The surface covered by the starting minibinder combined a partly hydrophobic loop with exposed backbone, a stretch of mixed polar and nonpolar residues towards the N-terminus, and a lysine-rich region near the C-terminus. It belonged to an HTH crp-type domain-containing protein from Bacillales. All structures and binding effects described here were computed, not measured.

Target sequence: MKEAWDQAERNARERDLLNSHINLDVVNQEEQKANEKGFVIVKKKETNSAGFVQTLKGNIRVLIEKDYLSFNELGFLIGMTDLYEMHSNAIVHPETKRFMSVSEIAECLNCTREHVSKIINKLIEKGIVYEFANTDEIREFGRPVTERPLFVNPEIVFCGERNRINPTLARLAMRYDKLEKKGVLLEWKVWLHSGKEYGKLVKRKTFLKYKKEQKSKK

Starting binder sequence: DEELVALIEFEYDADDDDDDGDREIFRRRARQILDVFRDQGATISNMRYDDDDDKRLTLRLRYKGQRYRVIIYVDVDNNYVEIYIYRLN

The predicted pose of the binder on its target:
Amino acid sequence: MKEAWDQAERNARERDLLNSHINLDVVNQEEQKANEKGFVIVKKKETNSAGFVQTLKGNIRVLIEKDYLSFNELGFLIGMTDLYEMHSNAIVHPETKRFMSVSEIAECLNCTREHVSKIINKLIEKGIVYEFANTDEIREFGRPVTERPLFVNPEIVFCGERNRINPTLARLAMRYDKLEKKGVLLEWKVWLHSGKEYGKLVKRKTFLKYKKEQKSKK
Amino acid sequence: DEELVALIEFEYDADDDDDDGDREIFRRRARQILDVFRDQGATISNMRYDDDDDKRLTLRLRYKGQRYRVIIYVDVDNNYVEIYIYRLN
Repeated sequence: MKEAWDQAERNARERDLLNSHINLDVVNQEEQKANEKGFVIVKKKETNSAGFVQTLKGNIRVLIEKDYLSFNELGFLIGMTDLYEMHSNAIVHPETKRFMSVSEIAECLNCTREHVSKIINKLIEKGIVYEFANTDEIREFGRPVTERPLFVNPEIVFCGERNRINPTLARLAMRYDKLEKKGVLLEWKVWLHSGKEYGKLVKRKTFLKYKKEQKSKK
Repeated sequence: DEELVALIEFEYDADDDDDDGDREIFRRRARQILDVFRDQGATISNMRYDDDDDKRLTLRLRYKGQRYRVIIYVDVDNNYVEIYIYRLN
């Protein structure tokens, strides 16, 4: 009697929680608004894209507490929202999908090239932007070197599914983890298991577990 | 041909799940979410479970005439759900 009653209460609570988080009307209303404005839907045949990028509020809180990034640096990273390639976080032109130069980034953001260059260099020093340094590092991650691509640390801002991080990005984030070395202990960390196709963002508890397991195998 | 239009994420109460294996917890949480979709009037098809380390379910969903592709990811270790919703042309 008590166990059946307790189970029924748990089921109702779980249903209420799920309904508080899931609302298909809200998802559907975004599409309905576009149709109601009289736009021709045939004109809306667009390439695959994401309508947003993600920040992880626990990681942003740690960055603020540590005074690690200036508001100008954070604003720049958000200002590049349209430039993040899905899952790789490579800085690419939104139309051509080619890796962008500093001058092209500046043009897209309505900033001077000098301003963009200065911020990018600071972000590279802080482990927020990754730049391929040499051919051997790039070959290790399996991408041909045709240009010097820039990638953004997915722990800070990310475009895509957090369990399908491009393996090149994941390897860069793990190999050049300057934040962890400097004691900036983020709540969400990148991990790529040996032999897996995709990296993922995991909570710190899981990250520490994986590090311990990897260390034991050596 | 598709656009990522929503991410729904939340923690769930794990009081009853500690004794089950990860696959059973994942499947139970996924089923609960699917039931909510159906209760809200969605039709679900083309379900494909991915039982590797990521605990991932992919499906098609139709709601009020609109088609979606939905990815449900359950982080069993942290009692955490991520639902990615793609609008299909």

Each trial introduced replacements into the template, the best design at that point, and was judged against it.

The first trial, I8N+F10D, was predicted to be strongly affinity-reducing. In the binder's first strand, Ile8 had rested against target Ile22, and Phe10 against target Leu18 and His21. The variant could not be placed reliably, possibly because polar side chains suited neither this patch nor the binder's own fold.

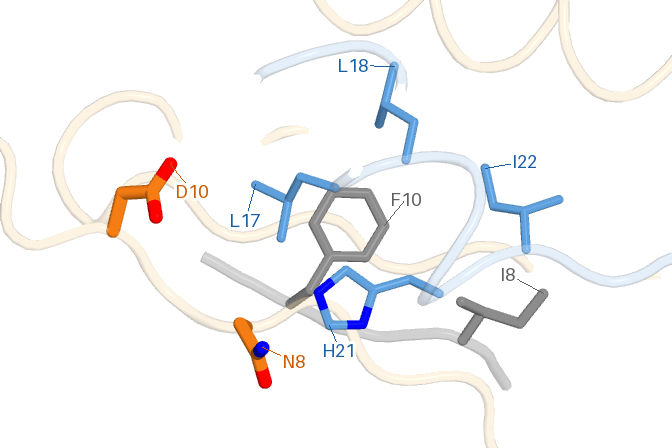
I8N+F10D overlaid on the earlier pose, with old side chains in gray, new ones in orange and target Leu17, Leu18, His21 and Ile22 in blue. In every panel, a dashed line is a polar contact in that particular model; the description keeps to bonds found in a majority of the models.

When E2Y+D16E was made, predicted binding stayed about the same, and the template was kept. Tyr2 retained the backbone pairing with target Ser49 but not the hydrogen bond to Asn48. Glu16 gave up the salt bridge from Asp16 to target Arg10, although it also escaped the like charge of target Glu14, which may have compensated.

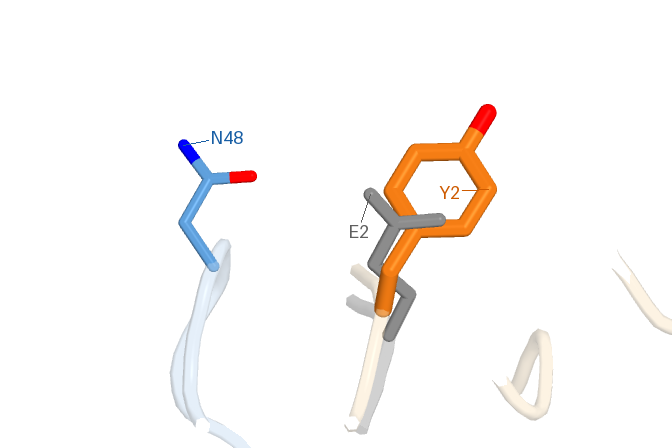
E2Y beside target Asn48.

According to the model, I33V+Y63F raised affinity, and the variant became the template. Ile33 had touched target Ile22, and Tyr63 target Leu24, Asp25 and Asn28, yet neither new residue kept a stable contact. The binder shifted, losing salt bridges from its Asp16 and Asp54, while its Asp75 paired with target Lys200 and its Asp77 hydrogen-bonded to target Tyr210. The gain may have come from this repositioning, and could not be assigned to either replacement.

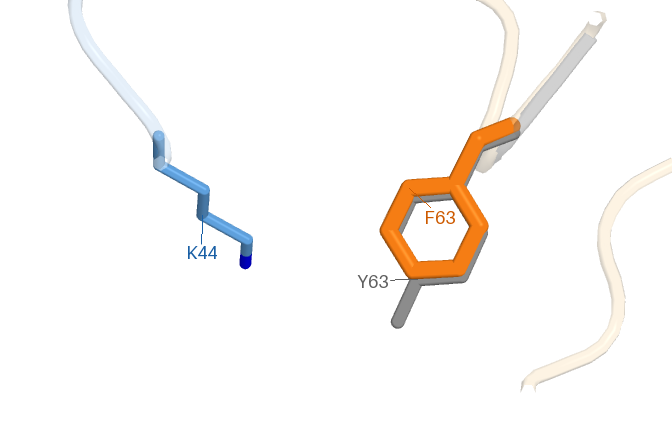
Y63F near target Lys44, with the old binder overlaid on the new pose.

Q40I was computed to be favorable and was carried forward. Neither glutamine nor isoleucine at this helix position engaged the target steadily. The pose moved again, with the backbone of binder Glu2 gaining a hydrogen bond to target Asn48 and binder Glu82 losing its salt bridge to target Arg162. These contacts did not explain the improvement.

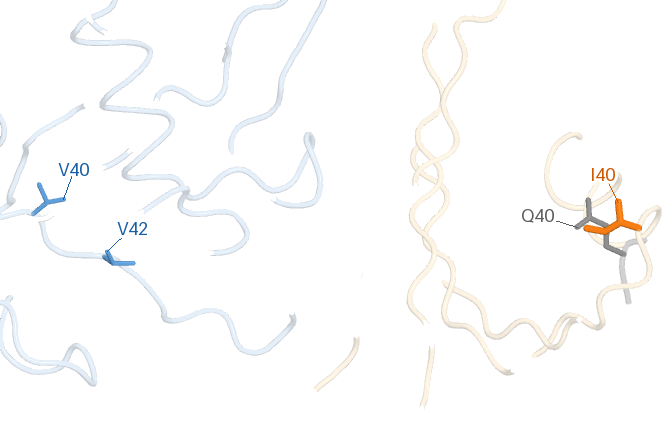
Q40I with target Val40 and Val42.

The net result of R38E+D54N was improved predicted binding, and both replacements entered the template. Neither old residue had held a steady contact. Glu38 now lay against target Met1 and hydrogen-bonded to its backbone, while Asn54 hydrogen-bonded to target Arg15 and Asp16. A neutral amide, being both donor and acceptor, plausibly suited this oppositely charged pair, although its effect was not isolated. Arg23, Arg27 and Leu34 of the binder helix also gained contacts with target Glu9, Trp5 and Met1, respectively.

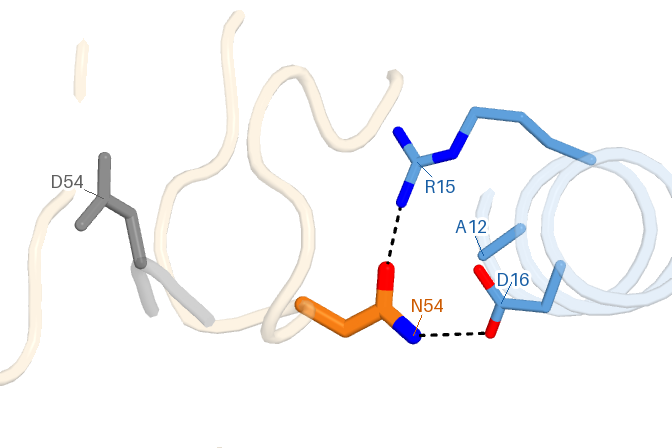
D54N with target Ala12, Arg15 and Asp16, the old binder overlaid on the new pose.

L34V was classed by the prediction as affinity-reducing and was set aside. Leu34 had covered target Met1 and Trp5, whereas the shorter valine held neither. The pose shifted, and despite new contacts elsewhere, binder Arg23 and Arg27 lost their links to target Glu9 and Trp5. The reach of leucine therefore appeared to help seat the helix.

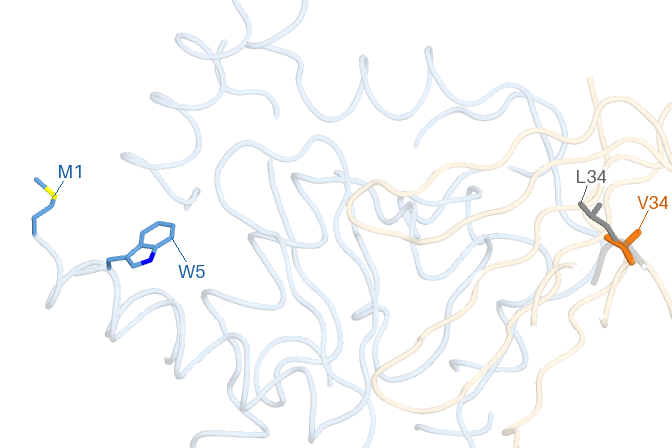
L34V with target Met1 and Trp5.

With L4V in the first strand, predicted binding went down. Leu4 had paired through its backbone with target Ser49 and Gly51 and nestled among Ala50, Phe52, Met86 and Gly160. Valine preserved the pairing but no longer reached Met86 or Gly160, suggesting that it left this pocket underfilled.

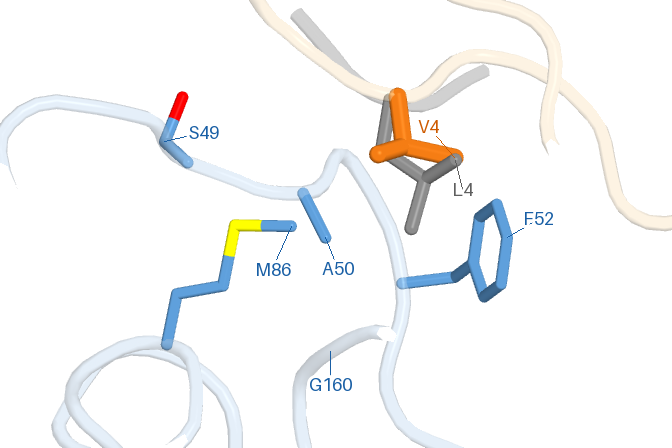
L4V among target Ser49, Ala50, Phe52, Met86 and Gly160.

The model indicated that L4F lowered affinity sharply, so Leu4 was retained. Phenylalanine still touched target Phe52, Met86 and Gly160, but the binder moved and lost the backbone hydrogen bonds made by its residues 2 and 4. The ring was probably too bulky to occupy the pocket with the backbones aligned. Of the three side chains tried, only leucine achieved both.

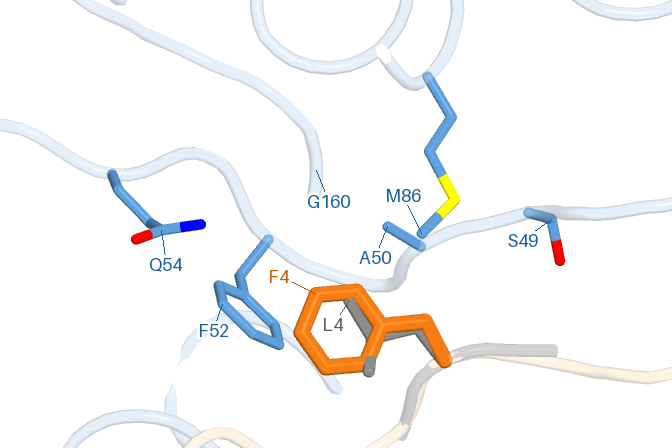
L4F among target Ser49, Phe52, Met86 and Gly160, with the old binder overlaid on the new pose.

I71V+N78D had no appreciable computed effect and was not adopted. Binder residue 71 only grazed target Glu161 in either form. Asp78 kept the hydrogen bonds from Asn78 to target Thr206 and the Lys203 backbone, but lost a second bond to Lys203 and the contact with Val202. Gains elsewhere, including a salt bridge from binder Glu82 to target Arg162, may have balanced the losses.

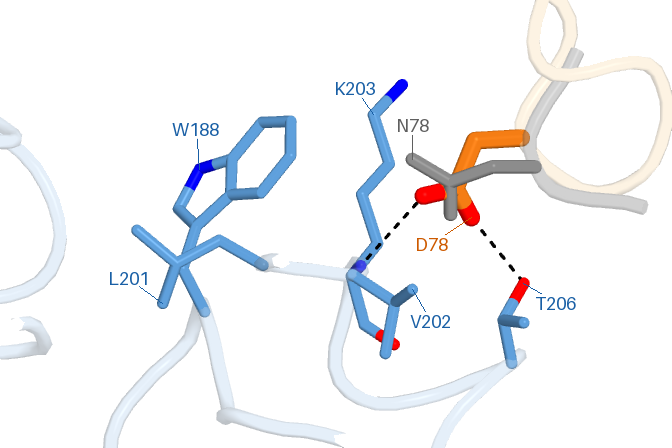
N78D with target Trp188, Leu201, Val202, Lys203 and Thr206.

The verdict on L7E+L34F was much poorer predicted binding. Leu7 in the first strand had lain against target Phe52 and Gln54, and Leu34 against target Met1 and Trp5. No dependable arrangement emerged for the variant. A charge beside Phe52, an oversized ring beside Trp5, or both could have been responsible.

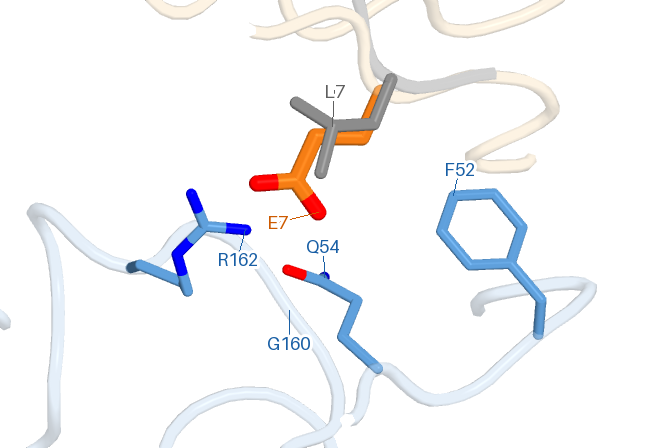
L7E overlaid on the earlier pose, with target Phe52, Gln54, Gly160 and Arg162.

R31K+L34K was predicted to be strongly affinity-reducing. Arg31 had only brushed target Met1 and Trp5, against which Leu34 was packed, and neither lysine made a lasting contact. Binder Arg23 and Arg27 lost their links to target Glu9 and Trp5, as they had with L34V, which made removal of the leucine the likelier cause.

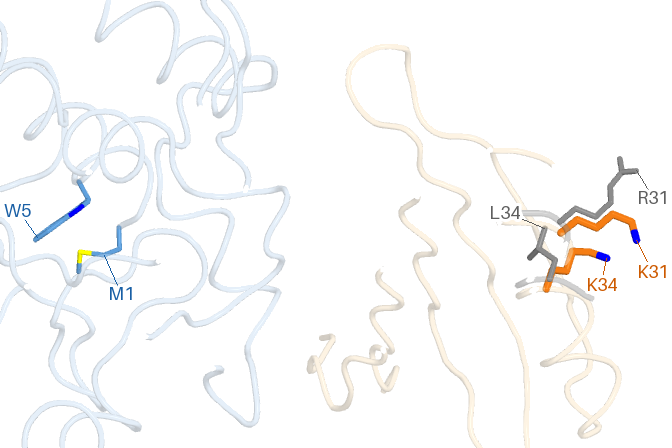
R31K+L34K with target Met1 and Trp5.

On making E2Q+R31L, modelled binding was essentially unchanged, and the template stood. Gln2, like Tyr2 earlier, kept the backbone pairing with target Ser49 and lost the bond to Asn48, consistent with a minor role for this side chain. Leu31 packed more fully against target Met1 and Trp5 than arginine had, without net benefit to the pair.

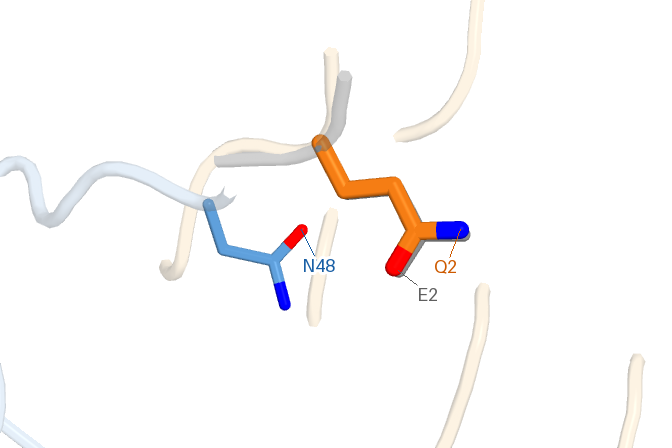
E2Q beside target Asn48.

By the model's account, D77R+N78T greatly lowered affinity. In this binder loop, Asp77 had hydrogen-bonded to target Thr206 and Tyr210, and Asn78 to target Lys203 and Thr206. The variant's position was left uncertain. Arginine may have been repelled by the target's nearby lysines, and the shorter, branched threonine may have failed to reproduce the bonds of the amide.

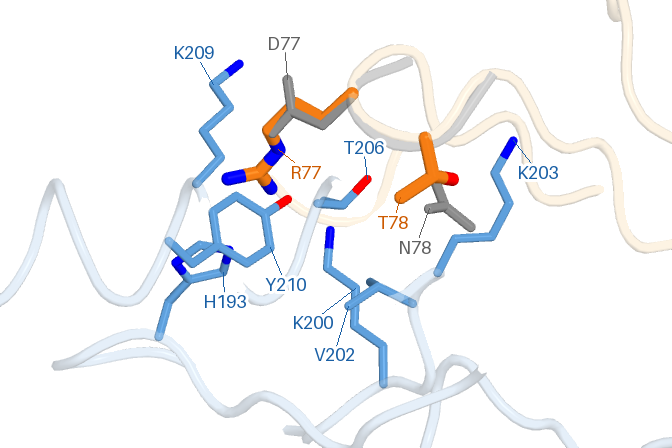
D77R+N78T overlaid on the earlier pose, with target Lys200, Lys203, Thr206, Lys209 and Tyr210.

L57I+D77F was computed to be highly unfavorable. Leu57, in the binder's third strand, had contacted target Trp5, and Asp77 had both touched and hydrogen-bonded to target Tyr210. No convincing complex was obtained. Phenylalanine could not supply that side-chain bond, and isoleucine may have fitted Trp5 less well. Both variants lacking Asp77 thus fared badly, but each carried a second replacement.

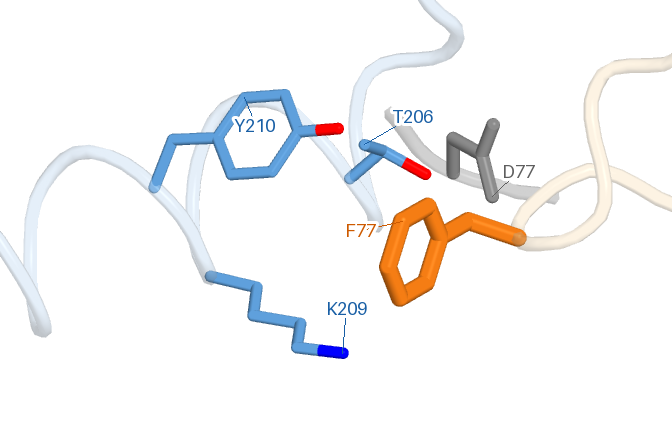
D77F with target Thr206, Lys209 and Tyr210.

The outcome of N54D+Y73E was far weaker predicted binding. Asn54 had bridged target Arg15 and Asp16, and Tyr73 in the fourth strand had leaned on target Asn163. The variant had no well-defined placement, perhaps because the new carboxylates were repelled by target Asp16 and Glu161. Since earlier templates had accommodated Asp54, Y73E or the combination may have done more of the damage.

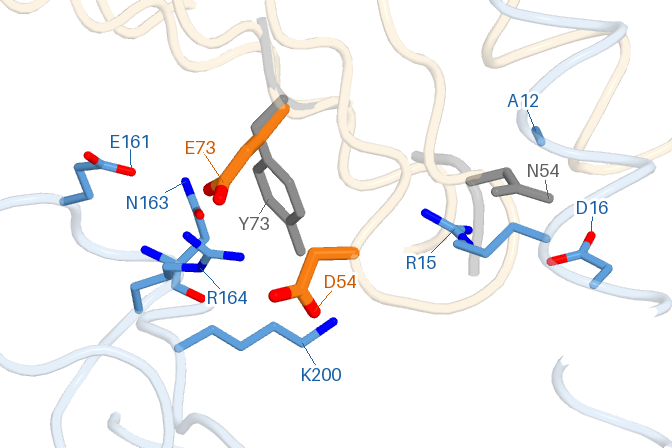
N54D+Y73E overlaid on the earlier pose, with target Arg15, Asp16, Glu161 and Asn163.

The best design overall therefore carried I33V+R38E+Q40I+D54N+Y63F. It was predicted to bind far better than the starting binder, through a confidently modelled interface.

Final binder sequence: DEELVALIEFEYDADDDDDDGDREIFRRRARQVLDVFEDIGATISNMRYDDDDNKRLTLRLRFKGQRYRVIIYVDVDNNYVEIYIYRLN

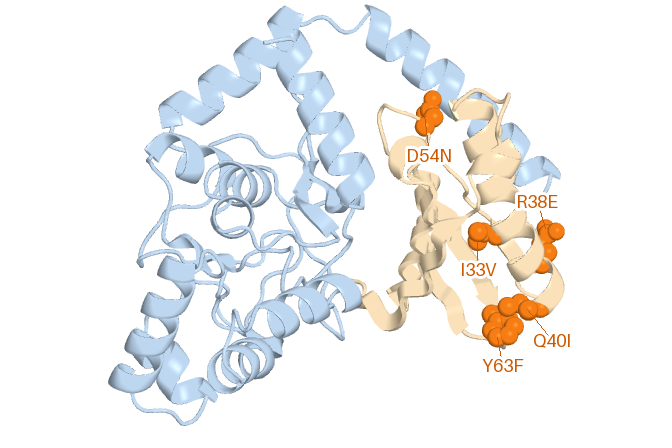
The final complex, with the target in pale blue, the binder in pale orange and the side chains that differ from the start as orange spheres.

Taken together, the predictions favored a binder that held three parts of this target. At the loop around target Ser49 to Phe52, they favored backbone pairing through binder residues 2 and 4, with leucine at position 4 reaching target Met86 and Gly160, and probably a nonpolar residue at position 7. At the target's N-terminal helix, they favored leucine at binder position 34 against Met1 and Trp5, accompanied by binder Leu57, Glu38, a neutral amide at position 54, and arginines 23 and 27 facing target Glu9. At the lysine-rich C-terminal region, they favored small acidic or amide side chains, namely binder Asp75, Asp77 and either asparagine or aspartate at position 78.

Among these preferences, only the leucines at positions 4 and 34 were tested by single replacements; the rest were inferred from paired replacements or contacts alone. Binder positions 2, 31 and 71 tolerated some variation. The predictions argued against shortening either leucine or enlarging Leu4 and, less conclusively, against placing charge at binder positions 7, 34 or 73, making positions 8 and 10 polar, or putting a basic or aromatic side chain at position 77.